How can a small protein grip a surface that is partly oily and partly charged? This site, on the N-terminal domain of a bifunctional DNA primase/polymerase from Nocardia nova, combines nonpolar helix faces and a proline-rich, tryptophan-bearing loop with several arginines and a glutamate. A binder has to cover the nonpolar parts without leaving polar groups buried and unpartnered.

Target sequence: MFERCHTAHEVAHVYRSLGFEVSCVFDRASLIAGLRVGAVCMPPDIGAAVRNLMNCVRPVHAPVFSSTYRSSKREWIFLVGPPWSPAVETHERQLAQAGVRLLVSGQRLWLPMSDNPIGWFWLEEPRGETLPSRTNVLEAARHVLRRRARVR

Starting binder, a 92-residue miniprotein: MEKKAAKIIKKMKKKHKKFKKKLKKKKATKKDYKKFRKSMKKLAAELAQVYKDDSDDDDDYFAFIAFEQDGSVTVVVINDKNGRALHVVRFN

Here is the predicted structure of the unmutated complex.
Amino acid sequence: MFERCHTAHEVAHVYRSLGFEVSCVFDRASLIAGLRVGAVCMPPDIGAAVRNLMNCVRPVHAPVFSSTYRSSKREWIFLVGPPWSPAVETHERQLAQAGVRLLVSGQRLWLPMSDNPIGWFWLEEPRGETLPSRTNVLEAARHVLRRRARVR
Amino acid sequence: MEKKAAKIIKKMKKKHKKFKKKLKKKKATKKDYKKFRKSMKKLAAELAQVYKDDSDDDDDYFAFIAFEQDGSVTVVVINDKNGRALHVVRFN
């Protein structure tokens, strides 16, 4: 994804060529979470199962990257589009308790800067600005959590 | 099993067509979205049960549904034990 990039501005250009509104602040590419582009964060084990479910429902591609921040636990972060229904989307306590969260609108999301699989890196690279509805990603996470509760 | 699954998919197709017609006319209410989602989830669960009833194993079967902004719907029947997709149905 970034094999020809030597500067943060070149990395930001790659994201912009995919249709994302990114800024380059502190030599890092970032975007502001909102209705058009948002993020669902979750623990890696839940993320892996959600990734598998989303891959079953192609052709909509679900971009996901792995991230750490200092001593924070590693998270998998899914880029998501708008909710499917204006009235249906609710944030359940069970999702939050499991570490599954929708990034707050207006929050800055720092993006991967290299293809190096240490720290921050894409697991499923973005292919353009067409993203899965956040409704579908959250529903996939709900299923994963319900399944895990049954297995215990 | 093939006949039972086809009957359920036909019901899904009818529900989808009715909902999509409301979307095109911009007459779909919040209640219409909720009703459509609920009815499709019920039919998808019945579809997954058809696969489970026809199997010789004790595996759990699950139907996942993706609802898209353009009104398209994808239903996938999955064996929850191994994660394999058994059937993918798209409603455009």

All structures and effects on binding are computed estimates that have not been tested experimentally. Each trial changes the binder and is compared with the parent sequence, the best design up to that point.

## Trial 1: Positions 33 and 85

What does Y33L/A85Y do to the starting binder?

Result: It ranks far worse. In binder helix 2, Tyr33 lies across the target's Trp84, Ser85 and Pro86, whereas leucine reaches only Trp84. The binder's new Tyr85, on strand 3, meets the target's Cys56 and hydrogen-bonds to the Asn52 backbone. Reduced coverage of the tryptophan loop may outweigh those gains, though either change could be responsible.

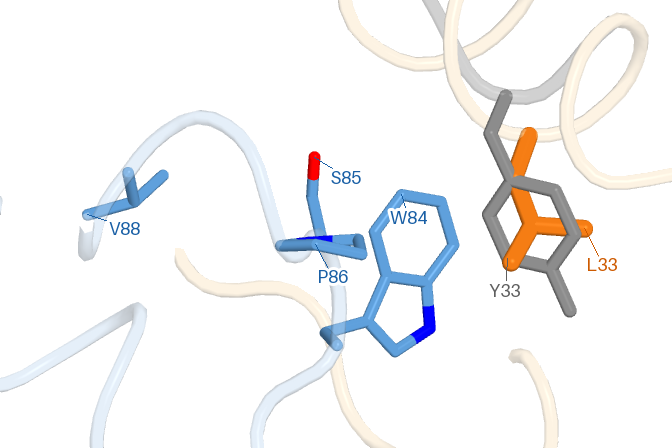
Y33L beside target Trp84, Ser85, Pro86 and Val88, with the old side chain gray, the new one orange and target residues blue. Dashes in these pictures mark polar contacts in a single prediction; the text counts only contacts that most of the models share.

## Trial 2: Positions 69, 80 and 85

How does Q69E/D80A/A85F fare?

Result: The predicted effect is strongly negative. The variant cannot be placed reliably, so only the old contacts offer clues. The binder's loop residue Asp80 hydrogen-bonds to the target's His143 and pairs with Arg150, and alanine can do neither. Binder Gln69 donates a hydrogen bond to the target's Pro83 backbone, which a charged glutamate cannot do.

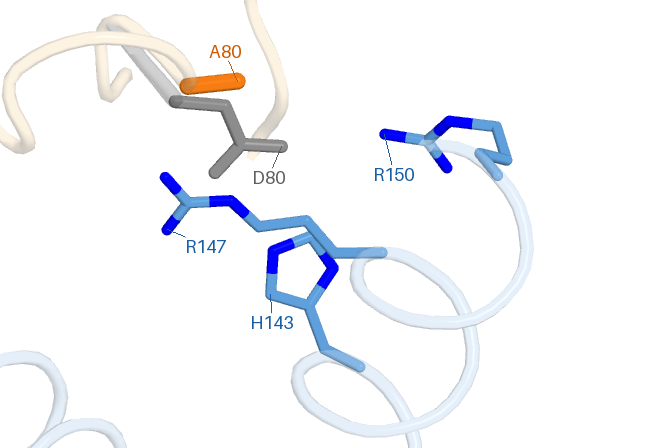
D80A overlaid on the parent's pose, with target His143, Arg147 and Arg150.

## Trial 3: Positions 19 and 67

What happens with F19Y/F67H?

Result: The pair is predicted to destabilize the complex greatly. Both binder phenylalanines rest against the target's Trp84. His67 keeps that contact, but Tyr19 in helix 1 lets go, as do the binder's Phe36 and the side chain of Arg37. More polar rings probably disturb the nonpolar pocket around the tryptophan.

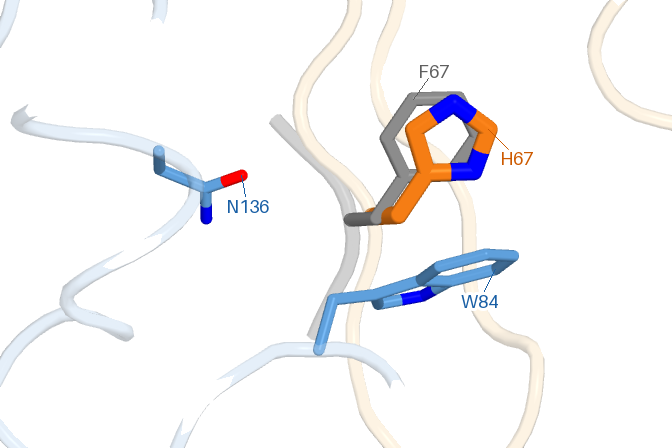
F67H with target Trp84 and Asn136.

## Trial 4: Positions 62 and 90

What is the effect of F62Y/R90L?

Result: This variant ranks much worse, and its position on the target is uncertain. In the parent sequence, Phe62 on strand 1 leans on the target's His143, while Arg90 on strand 3 touches the target's Pro59 and hydrogen-bonds to the Arg58 backbone. Leucine cannot make that bond, but the added hydroxyl at 62 may also matter.

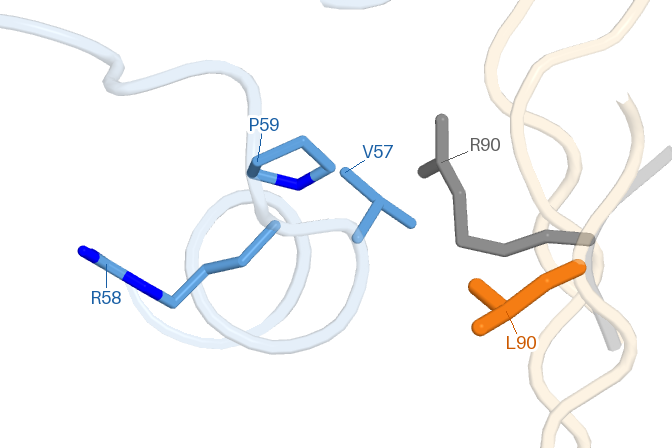
R90L overlaid on the parent's pose, with target Val57, Arg58 and Pro59.

## Trial 5: Positions 67 and 78

How does the binder respond to F67S/I78V?

Result: The predicted effect is negative. Binder Ser67 still touches the target's Trp84 and keeps the backbone hydrogen bond to Asn136, but offers far less nonpolar surface than a ring. On binder strand 2, Val78 loses isoleucine's faint contact with the target's Cys56. Looser packing is a plausible cause.

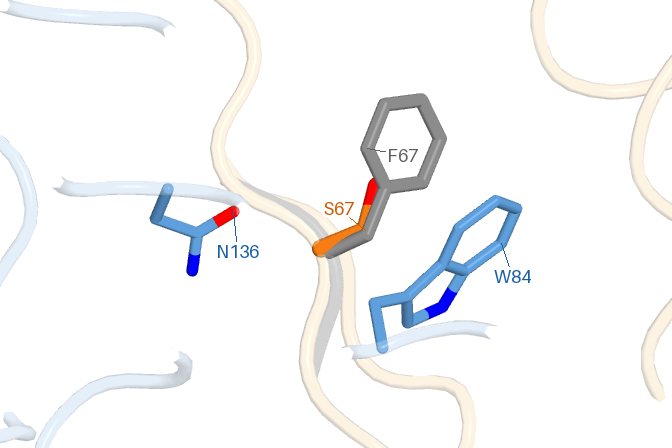
F67S with target Trp84 and Asn136.

## Trial 6: Positions 68 and 90

Where does E68N/R90F leave the design?

Result: It ranks far worse. Binder Glu68 touches the target's Val60 and hydrogen-bonds to Asn136 and, through backbone, to Trp84, while asparagine only grazes Trp84. Binder Phe90 lies against the target's Arg58 without the former hydrogen bond. The whole binder shifts, pulling its Phe19 and Phe36 off Trp84, which suggests that these polar links help hold it in register.

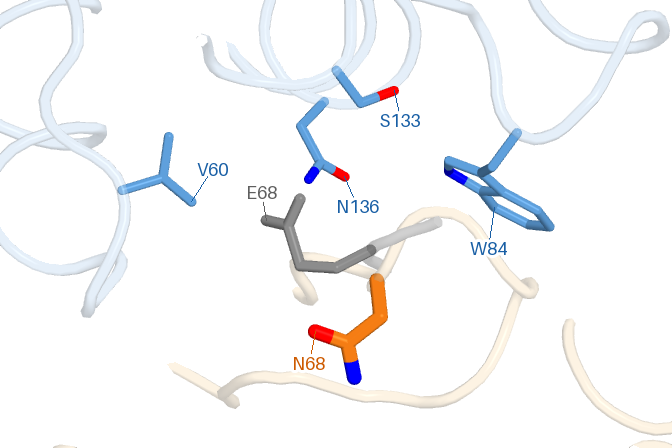
E68N with target Val60, Trp84, Ser133 and Asn136.

## Trial 7: Positions 66 and 83

What comes of A66L/G83M?

Result: The changes are predicted to stabilize the complex, and this variant becomes the parent sequence. On binder strand 1, Ala66 touches only the target's Val57, while leucine also reaches Pro59 and Asn136. On strand 3, Met83 meets the target's Leu53, where glycine had no lasting contact. Both plausibly bury more nonpolar surface, although their shares cannot be separated.

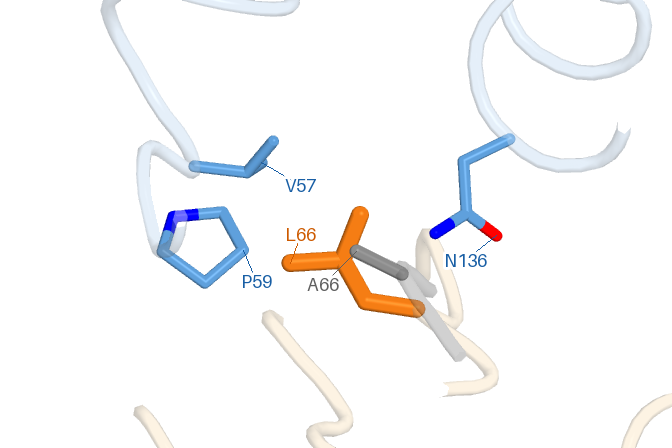
A66L with target Val57, Pro59 and Asn136.

## Trial 8: Positions 37, 66 and 83

How does R37Y/L66A/M83G compare?

Result: It ranks worse. Two of the changes undo the previous trial and give up its added contacts, including those with the target's Leu53. In binder helix 2, Tyr37 touches the target's Trp84 and Val88 but forfeits arginine's salt bridge to Glu139. The reversals could explain the drop, so tyrosine's own effect is unclear.

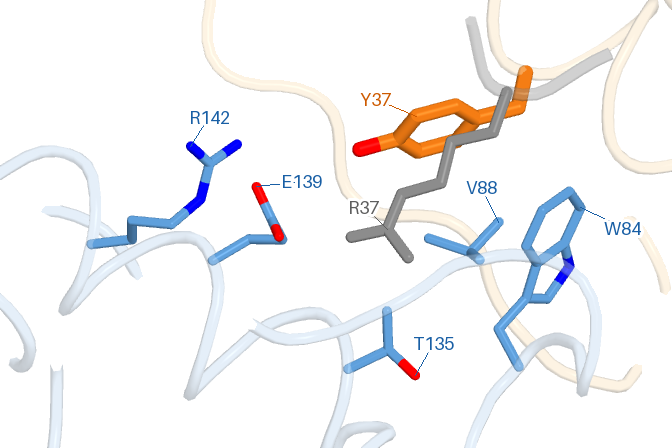
R37Y with target Trp84, Val88, Thr135, Glu139 and Arg142.

## Trial 9: Positions 67, 76 and 80

What does F67W/V76G/D80E bring?

Result: The predicted effect is positive, and all three changes enter the parent sequence. Binder Trp67 keeps phenylalanine's contacts with a larger ring. Glu80, like aspartate, pairs with the target's Arg147 and Arg150, and it adds a backbone hydrogen bond to Arg147. Gly76 on strand 2 nearly gives up the target's Val57. Meanwhile binder Leu66 trades the target's Pro59 for Met54 and Arg58, and binder Glu68 forms a salt bridge with Arg58. The benefit may come from this resettling.

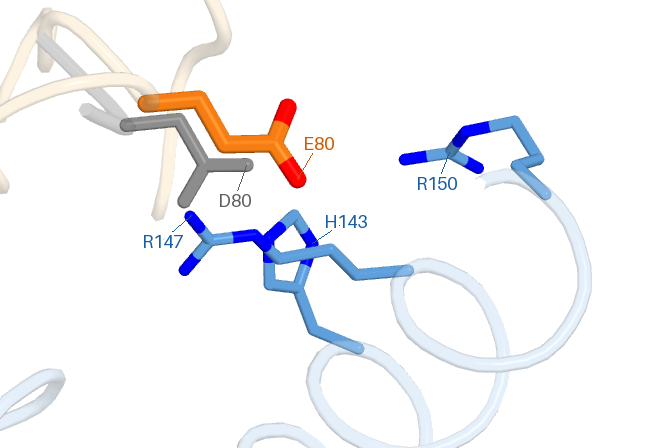
D80E with target His143, Arg147 and Arg150.

## Trial 10: Positions 66 and 80

What follows from L66A/E80D?

Result: The pair is predicted to destabilize the complex. Binder Asp80 keeps both salt bridges and adds a hydrogen bond to the target's His143. Ala66, however, touches only the target's Pro59, abandoning Met54, Val57, Arg58 and Asn136, and binder Glu68 loses its links to Arg58 and Trp84. Losing leucine looks the likelier cause.

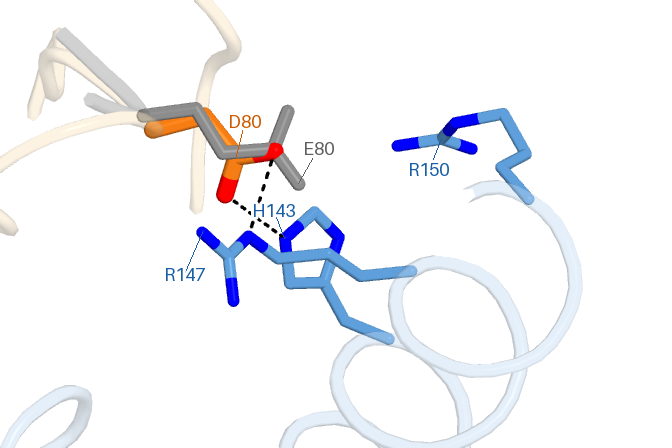
E80D with target His143, Arg147 and Arg150.

## Trial 11: Positions 19, 64 and 67

How does F19L/F64K/W67M turn out?

Result: It ranks far worse, and no dependable binding arrangement emerges. The binder's Phe64 normally sits between two target helices, against Leu53, Val57, Glu139 and Ala140. Lysine would bring a charge into this largely nonpolar groove, probably at a cost despite the nearby glutamate. The other changes remove two rings from around the target's Trp84.

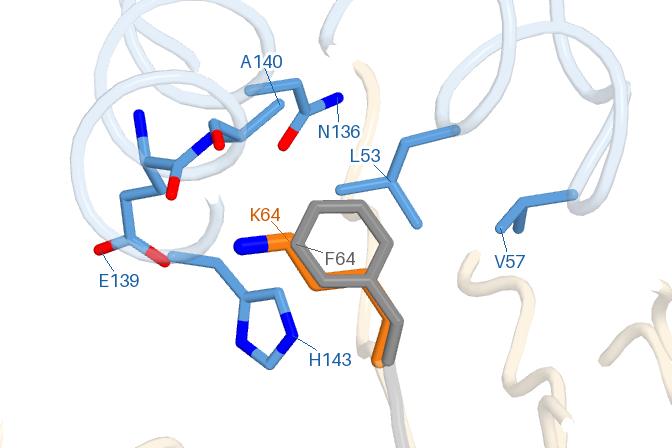
F64K with target Leu53, Val57, Asn136, Glu139, Ala140 and His143.

## Trial 12: Positions 36, 67 and 80

What does F36T/W67F/E80A do?

Result: A large destabilization is predicted. Binder Thr36 and Phe67 still touch the target's Trp84, though with smaller side chains. Ala80 stays against the target's Arg147 but loses the salt bridges to it and to Arg150. Binder Asp60 picks up Arg150, apparently without making up for the missing charge or the thinner packing.

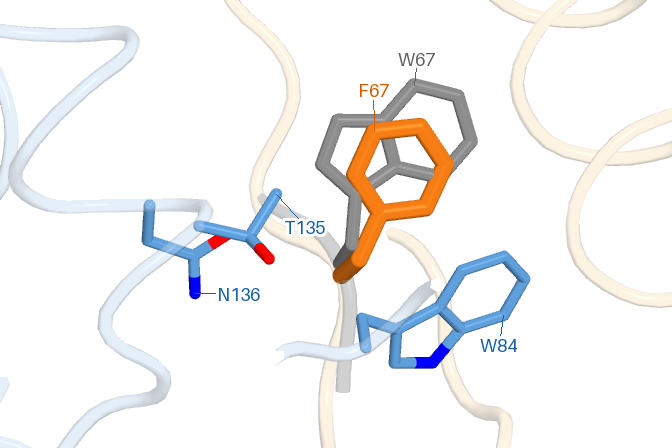
W67F with target Trp84, Thr135 and Asn136.

## Trial 13: Positions 41, 64 and 69

What is the outcome of K41H/F64Y/Q69L?

Result: The variant ranks worse. In binder helix 2, His41 hydrogen-bonds to the target's Glu139, which lysine hardly reached. Tyr64 keeps phenylalanine's contacts, adds the target's Met54 and bonds to the Asn136 backbone. Leu69 touches the target's Pro82 but loses glutamine's hydrogen bond to it. That loss, or the cost of burying a hydroxyl, may contribute, but the contacts give no clear explanation.

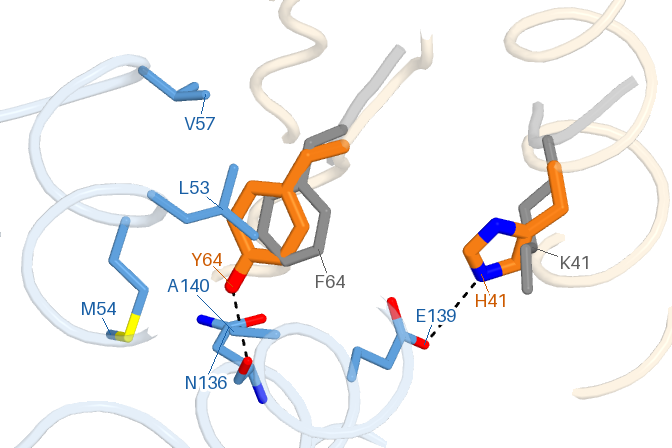
F64Y and K41H with target Leu53, Met54, Val57, Asn136, Glu139 and Ala140.

## Trial 14: Positions 85 and 88

How does A85P/V88T affect the complex?

Result: The predicted effect is about neutral, and the parent sequence stays. On binder strand 3, Pro85 and Thr88 turn glancing contacts into firmer ones with the target's Cys56 and Val57, respectively. These positions seem peripheral enough to accept modest side chains without much gain or loss.

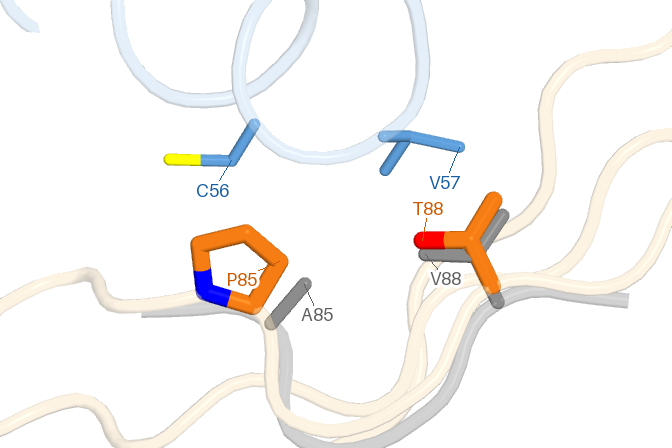
V88T and A85P with target Cys56 and Val57.

## Trial 15: Positions 64 and 65

What happens with F64L/I65L?

Result: This pair ranks worse. Binder Leu64 keeps the target's Leu53 and Val57 and gains His143, but leaves Glu139 and Ala140. Position 65 only brushes the target's Asn136 with either side chain. Leucine at 64 probably fills the groove less well than a flat ring.

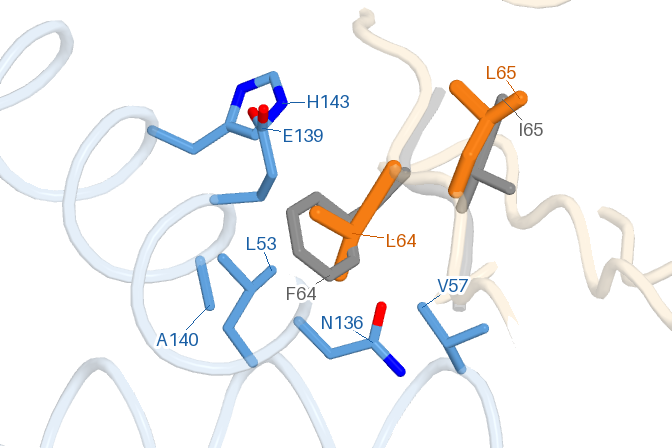
F64L and I65L with target Leu53, Val57, Asn136, Glu139, Ala140 and His143.

## Trial 16: Positions 36, 64 and 67

How does F36Y/F64I/W67V perform?

Result: The predicted effect is sharply negative. Binder Ile64 exchanges the target's Val57 for His143, and binder Leu66 loses the target's Met54 and Arg58. Tyr36 and Val67 still touch the target's Trp84. Replacing two rings on strand 1 with short, branched side chains plausibly leaves the interface underfilled.

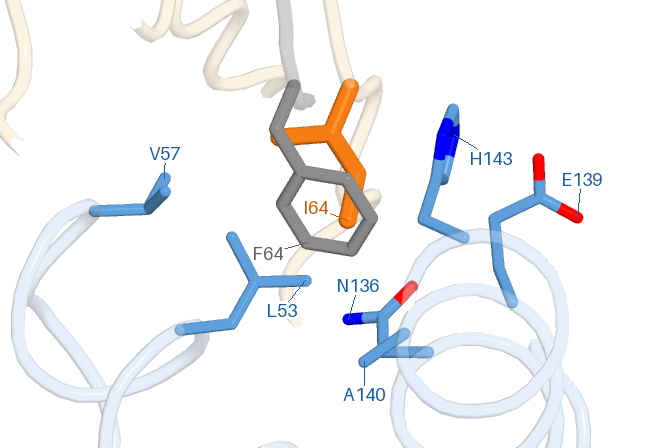
F64I with target Leu53, Val57, Asn136, Glu139, Ala140 and His143.

## Trial 17: Positions 67, 68 and 69

What does W67F/E68D/Q69G do?

Result: It ranks about the same, so the parent sequence is kept. Binder Phe67 preserves the contacts with the target's Trp84 and Asn136, and Asp68 preserves the salt bridge to Arg58. Gly69 loses the hydrogen bond to the target's Pro82. A ring at 67 and an acid at 68 seem to matter more than their exact size, and the bond from 69 appears dispensable here.

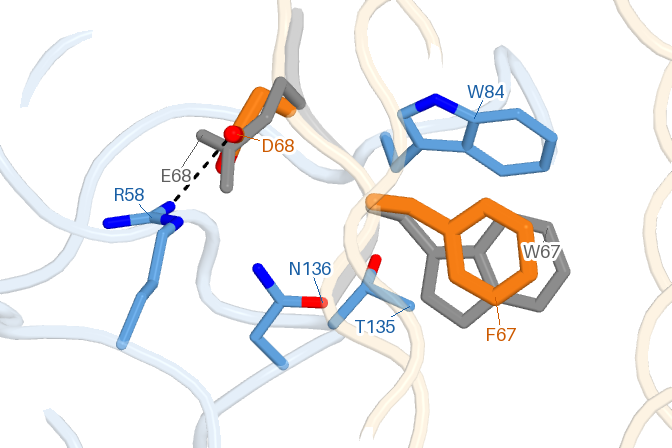
W67F and E68D with target Arg58, Trp84, Thr135 and Asn136.

## Trial 18: Positions 64, 66 and 69

What comes of F64N/L66N/Q69Y?

Result: The changes are predicted to destabilize the complex severely. Binder Asn64 scarcely reaches the target's Leu53 and Val57, and Asn66 loses Met54, Val57 and Arg58. Binder Tyr69 spreads over the target's Gly81, Pro82 and Ser133 and bonds to the Leu131 backbone. These gains at the rim probably cannot offset putting polar amides in the nonpolar center.

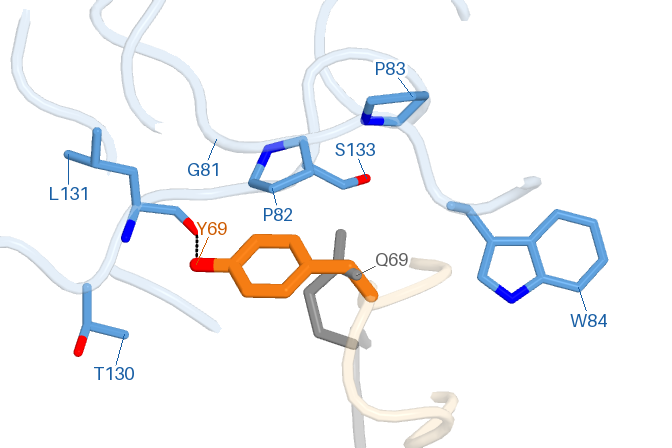
Q69Y with target Gly81, Pro82, Pro83, Trp84, Thr130, Leu131 and Ser133.

## What this target favors

The best design comes from trial 9 and carries A66L/F67W/V76G/D80E/G83M. It ranks far better than the start, and its interface is predicted with confidence.

Final sequence: MEKKAAKIIKKMKKKHKKFKKKLKKKKATKKDYKKFRKSMKKLAAELAQVYKDDSDDDDDYFAFILWEQDGSVTVGVINEKNMRALHVVRFN

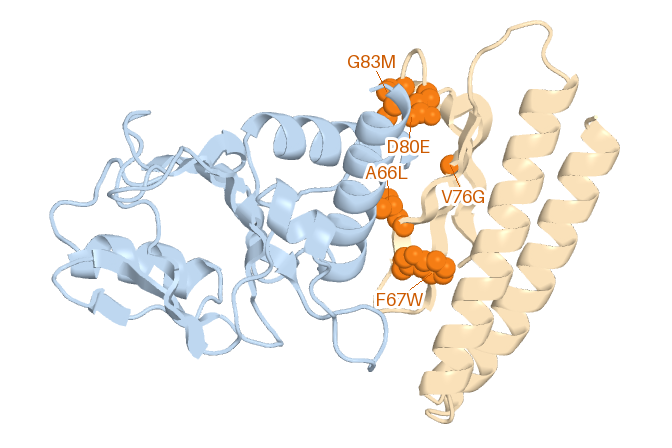
The whole final complex, with the target pale blue, the binder pale orange and side chains that differ from the start as orange spheres.

Every trial combines changes, so preferences at single positions are inferences. The predictions favor nonpolar bulk against the target's Leu53 to Val57 stretch, supplied by binder Phe64, Leu66 and Met83. They also favor an aromatic pocket for the target's Trp84, built from binder Phe19, Tyr33, Phe36 and either tryptophan or phenylalanine at 67, whose backbone bonds to the target's Asn136.

Around this center, they favor complementary charges: a binder acid at 68 for the target's Arg58, another at 80 for Arg147 and Arg150, and binder Arg37 for the target's Glu139. Binder positions 69, 85 and 88 tolerate some variation.

The predictions argue against smaller or more polar side chains at 64 and 66, loss of the rings around the target's Trp84, and neutral residues at 68 or 80. Extra contacts at the rim are not expected to repay a poorly filled center.